# Fitting a minibinder to a Pseudomonas I78 family peptidase inhibitor

The surface we care about was an exposed strand, flanked by a helix and loops, on a Pseudomonas protein of the peptidase inhibitor I78 family. An 87-residue minibinder covered it. Every structure and outcome here was computed, with no measured affinity behind it.

The target: MNNEQVTHQVRHMIGSRYVASVKAYLAELTGRDVRGGTGYLTADLSPGRLTIHLDAQGNIEAIEIDRSNEQKA

The starting binder: SPDLRERFDRIVEKLRKKLGLSEDQVDRLDASELGLPEDASAEEEKRRVLAVAEKKGYPPSKVEFKTIFINSKDGVPVRFVVLIRVN

In silico complex, binder last:
Amino acid sequence: MNNEQVTHQVRHMIGSRYVASVKAYLAELTGRDVRGGTGYLTADLSPGRLTIHLDAQGNIEAIEIDRSNEQKA
Amino acid sequence: SPDLRERFDRIVEKLRKKLGLSEDQVDRLDASELGLPEDASAEEEKRRVLAVAEKKGYPPSKVEFKTIFINSKDGVPVRFVVLIRVN
Repeated sequence: MNNEQVTHQVRHMIGSRYVASVKAYLAELTGRDVRGGTGYLTADLSPGRLTIHLDAQGNIEAIEIDRSNEQKA
Repeated sequence: SPDLRERFDRIVEKLRKKLGLSEDQVDRLDASELGLPEDASAEEEKRRVLAVAEKKGYPPSKVEFKTIFINSKDGVPVRFVVLIRVN
């Protein structure tokens, strides 16, 4: 799924309550590696990976798209 | 809740510290700084981000970026970009 399609699919998730199944659902929906919410985050860049950021209330505050390697030509 | 800029700054600071980057390795960009309309494509976003990197003198082989959509008070996600200089 390209970045346009990812944005379209996840826009309605931003602002919603985070539950544990969200990562698996989003990964299945987009075909991308998904991290964040409540888990450990590695200290790296990974092309196409999605990261879920939560606010203090446990709602999905933001979704981050790793755009790495898009200019390495 | 905090305004969009404060929330973006908080996310960027967490990312910067996690990656072990100094303040000067990260540039925070919003749609105004990129000259992007709200409905700009991901390809147009990329072109504008890389134009900013070029203007700053960053070689293309040493920059990466992340797109971050952040919830706004009206429920419409707002686009931000983090430009990262890698060593």

The binder's second strand paired with target I63, I65 and R67, while its helices reached either side. A script chose substitutions, and each mutant was made from and compared with the template, the best design so far. Residues belong to the binder unless I call them the target's.

## 1. E45->S, N71->R

We began with E45, which formed a salt bridge with target R67, and loop residue N71, which touched target I14 and E61. Predicted binding was greatly diminished by these substitutions. No reliable pose emerged; losing the bridge may have mattered, but neither change was tested alone.

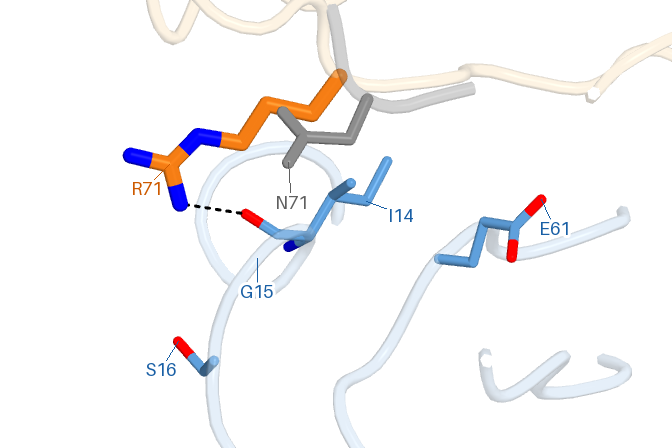
N71->R near target I14 and E61, with the old side chain gray, the new orange and target residues blue. Throughout, dashed lines are the polar contacts of just the one model drawn; the text goes by what most predictions agree on, which may be fewer bonds.

## 2. P60->Q, F65->Q, N71->T, V86->I

F65 lay against target R67 and N71 against target I14, while P60 and V86 grazed target Q71 and L45. Think of this set as a large predicted downgrade. Q65 and T71 kept their backbone bonds, but K18 lost target L41 and A43. Perhaps glutamine supported the target's arginine less well than a flat ring.

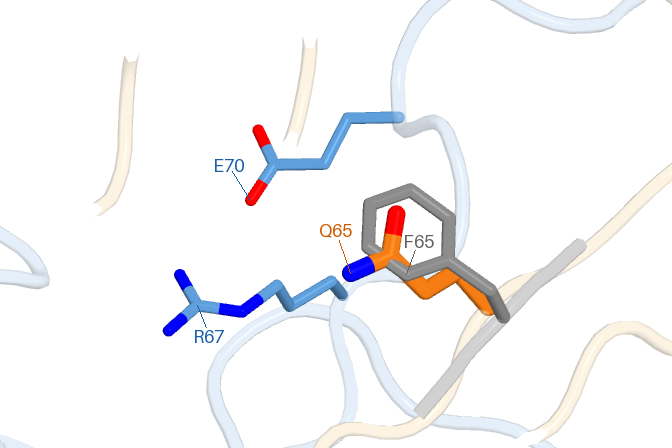
F65->Q beside target R67 and E70.

## 3. E45->Q, T67->W

Both original residues held target R67, and T67 also paired with target I65. With these substitutions applied, modelled binding was sharply reduced. The binder could not be placed confidently. I suspect the lost charge, crowding by tryptophan, or both.

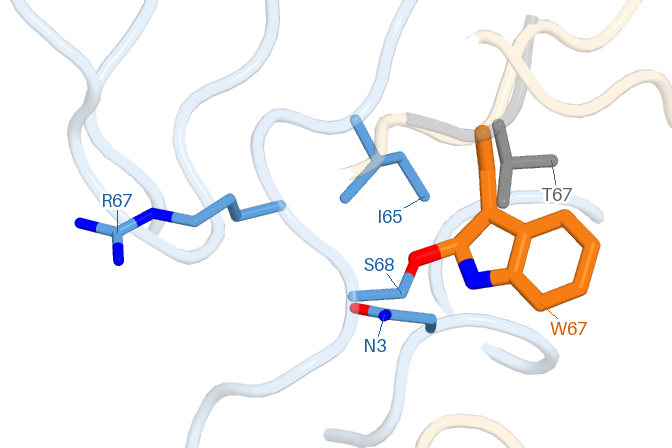
T67->W near target I65 and R67.

## 4. I11->E, L19->Q, E64->Q, F69->T

On the first helix, I11 touched target H53 and L19 the target's A43–L45 stretch. On the strand, E64 met target L45, S68 and N69, and F69 covered target T7 and I65. This mutant was expected to bind far more weakly than the template. It had no convincing pose, plausibly because three hydrophobic side chains turned polar together.

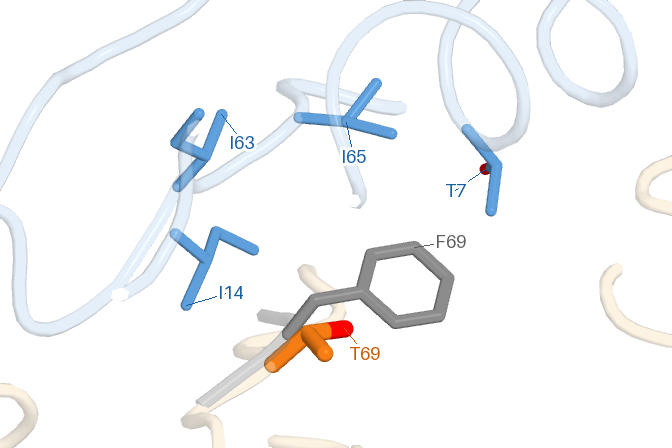
F69->T, laid onto the earlier pose, near target T7, I14 and I65.

## 5. I68->V, I70->V

These strand isoleucines rested on target E64 and A62, respectively. Here predicted binding was diminished. V68 kept its contact, whereas V70 only skimmed its neighbors, which suggested that the missing carbon mattered more at position 70.

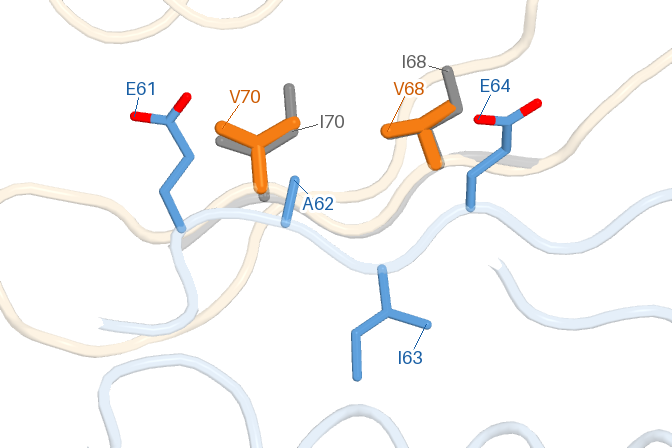
I68->V and I70->V opposite target E61 through E64.

## 6. K66->Y, T67->M

K66 formed salt bridges with target E64 and D66, and neighboring T67 hydrogen-bonded to target R67. The pair amounted to a severe downgrade in computed binding. There was no trustworthy pose to inspect, but losing adjacent polar interactions seemed a reasonable explanation.

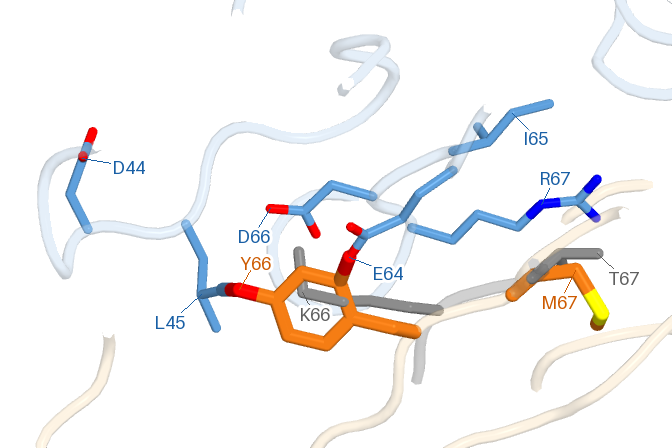
K66->Y and T67->M near target E64, D66 and R67.

## 7. K14->M, K18->R

Back on the first helix, K14 brushed target H53, while K18 touched target A43 and bonded to the backbone of target L41. With both changed, predicted binding was enhanced, and this became the template.

M14 remained peripheral. R18 lost the backbone bond but packed against target L41 and T42 and formed a salt bridge with target E64. Arginine's broad charged tip probably helped despite nearby target R35, although the substitutions were never separated.

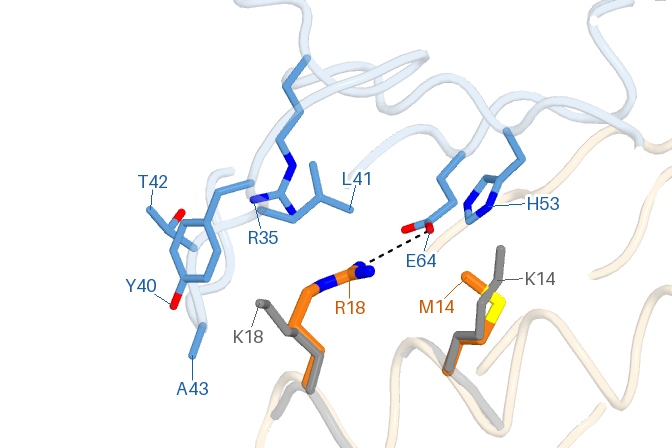
K18->R and K14->M near target R35, L41, H53 and E64.

## 8. A42->V, E64->A, I68->V, V78->R

A42, on the second helix, touched target N3 and bonded through its backbone to target E4 and R67. E64 met target L45, I68 met target E64, and V78 had no lasting partner. This mutant was expected to bind more tightly, and all four substitutions were carried forward.

V42 added packing against target E4, A64 and V68 made only glancing contact, and R78 stayed free. The extra packing may have helped, but I could not assign credit. Notice that I68->V had also appeared in the weaker mutant 5.

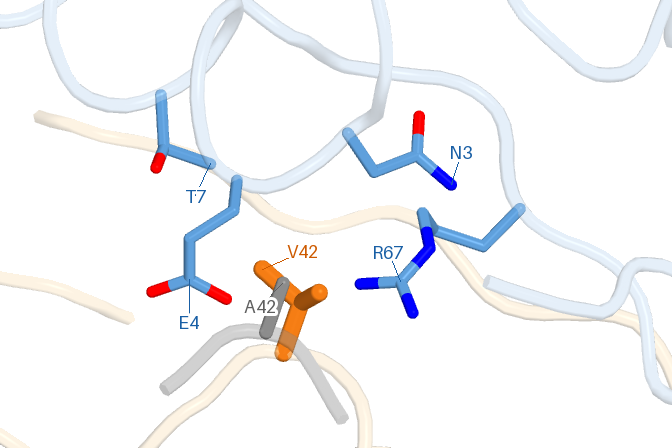
A42->V beside target N3, E4 and R67.

## 9. I11->A, R18->W, F65->L, F69->V

I11 touched target H53, R18 bridged to target E64, and F65 lay on target R67. F69 nestled among target T7, V10, R11, I14 and I65. Here modelled binding fell steeply, leaving no dependable pose. Shrinking three hydrophobic residues and removing a charge offered several possible causes.

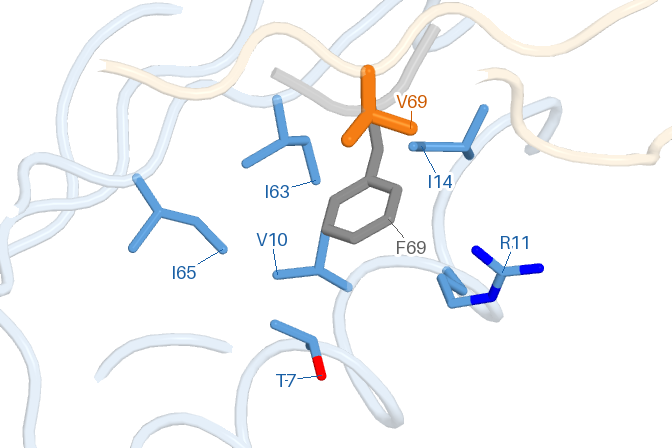
F69->V, laid onto the earlier pose, among target T7, V10, I14 and I65.

## 10. L15->I, F65->Y

L15, on the first helix, just reached target E64, and F65 leaned on target R67. Think of this pair as neutral for predicted binding; the template stayed. I15 packed more fully on target E64 without evident benefit, and Y65 kept the old contacts, presumably because the ring remained.

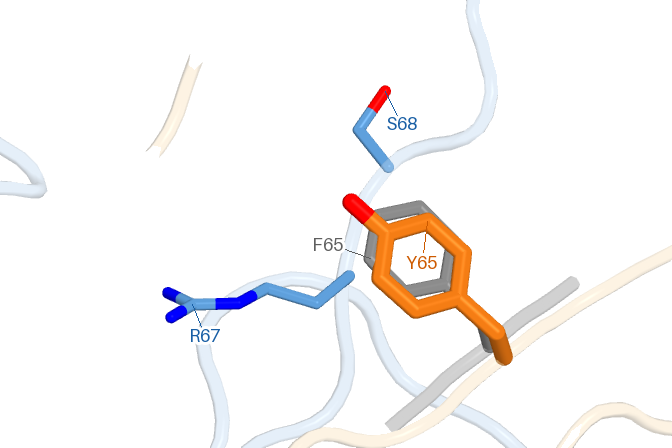
F65->Y beside target R67 and S68.

## 11. L4->A, F65->Y

The same substitution beside target R67 now came with one at L4, a helix residue away from the interface. With these applied, computed binding was roughly maintained, and the template stood. A4 found no partner and Y65 again held target R67, suggesting room for the hydroxyl but little use for it.

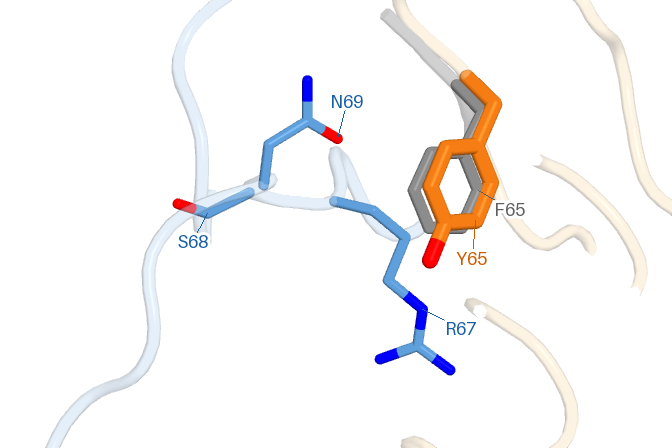
F65->Y near target R67, S68 and N69.

## 12. F65->W, F69->Y

F65 covered target R67, and F69 sat between the target's helix and strand. This mutant was expected to bind about as tightly as the template, which was retained. W65 preserved its contacts, and Y69 lost only target V10. Both sites apparently accepted other aromatic rings.

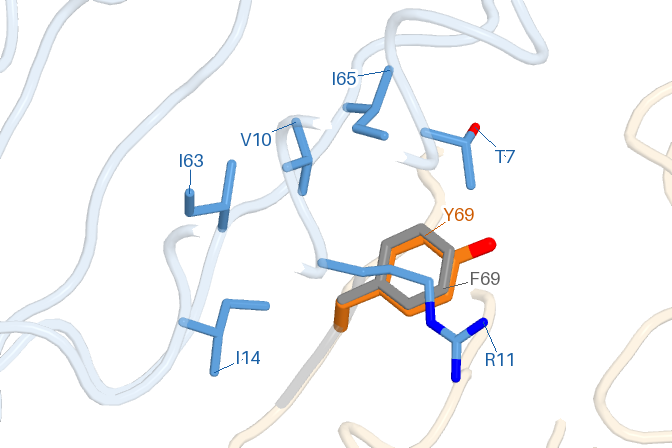
F69->Y among target T7, V10, R11, I14 and I65.

## 13. E38->R, E45->R

Next came two charge reversals, at loop residue E38, which grazed target R11, and at E45, the partner of target R67. Predicted binding was heavily diminished. Neither new arginine kept a stable contact, and I11 lost target H53. Repulsion from the target's arginines was a likely contributor.

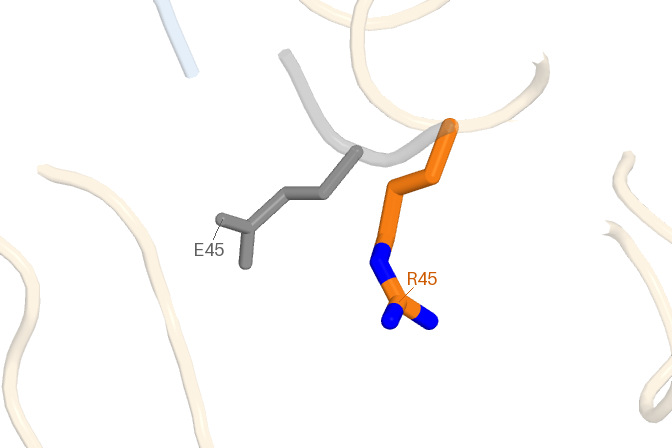
E45->R, with the old binder laid onto the new pose and no target residue close enough to draw.

## 14. I70->L, P77->L

I70 rested on target A62, and loop residue P77 on target R11 and I14. These were a major predicted downgrade. Both leucines kept those partners, so local contacts did not explain it. Elsewhere, R18 lost its salt bridge and K46 its hold on target S68 and N69; perhaps altered branching or a looser loop shifted the binder.

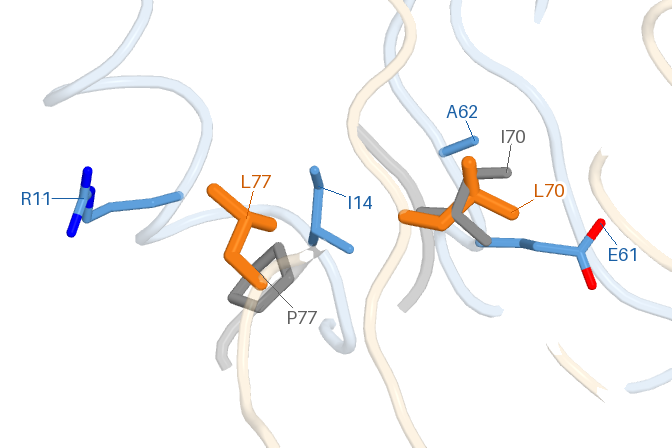
P77->L and I70->L near target R11, I14 and A62.

## 15. V42->K, V76->Y

V42 packed against target N3 and E4, while V76, in a loop, had no regular partner. With both replaced, modelled binding was much reduced. Y76 reached target R11, but K42 lost target E4 and lay against target R67. A long, positive side chain may have fitted poorly beside that arginine.

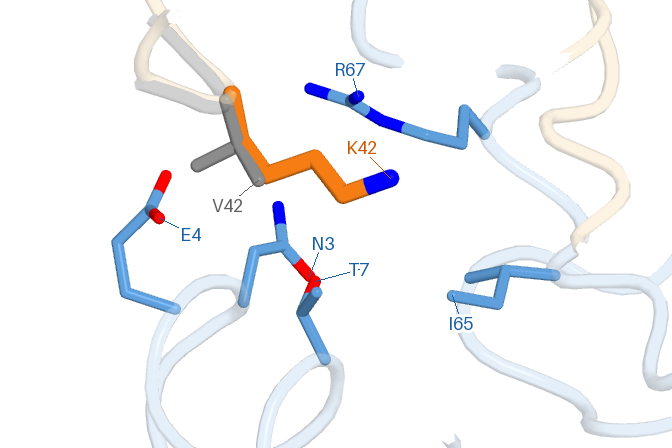
V42->K near target N3, E4 and R67.

## 16. R18->E, K46->T, L50->I, K66->Y

R18 and K66 both bridged to target E64, and K66 also to target D66. On the second helix, K46 and L50 touched target N69. This mutant was expected to bind far more weakly. T46 bonded to target R67, I50 and E18 made only faint contacts, and Y66 packed against the target's acids. Losing the salt bridges probably outweighed that packing.

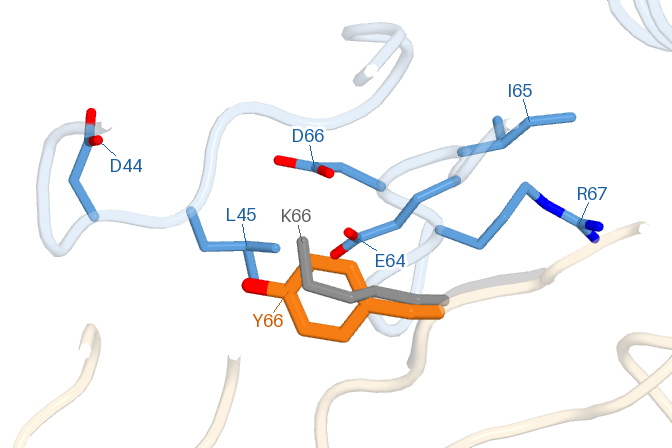
K66->Y near target L45, E64 and D66.

## What this target wants from a binder

The best design was mutant 8, predicted to bind far better than the start. It carried K14->M, K18->R, A42->V, E64->A, I68->V and V78->R.

Its sequence: SPDLRERFDRIVEMLRKRLGLSEDQVDRLDASELGLPEDASVEEEKRRVLAVAEKKGYPPSKVAFKTVFINSKDGVPRRFVVLIRVN

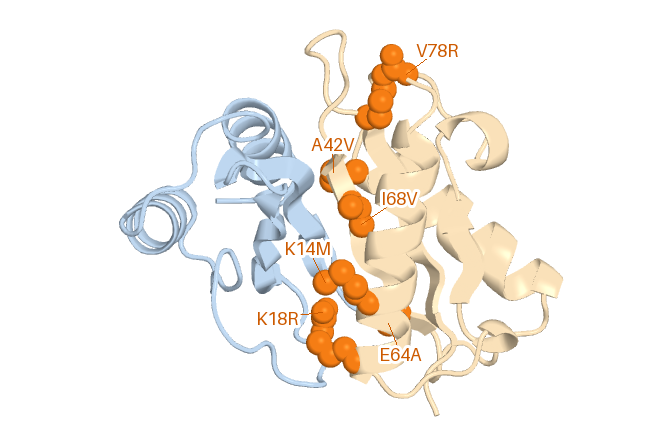
The final complex, with the target pale blue, the binder pale orange and side chains that differ from the start as orange spheres.

Because substitutions always came in groups, my advice on single positions is inference. The predictions favored backbone pairing through binder positions 65, 67, 69 and 71, with aromatic rings at 65, against target R67, and 69, between the target's helix and strand. They also favored complementary charges: arginine at 18 and lysine at 66 for the target's E64 and D66 patch, and glutamate at 45, supported by threonine at 67, for target R67.

Around that core, the favored design had valine at 42 and kept I11, L19, I70 and P77 for packing. The predictions argued against removing or reversing the paired charges, trading the rings for smaller side chains, and crowding target R67 with bulk at 67 or positive charge at 42.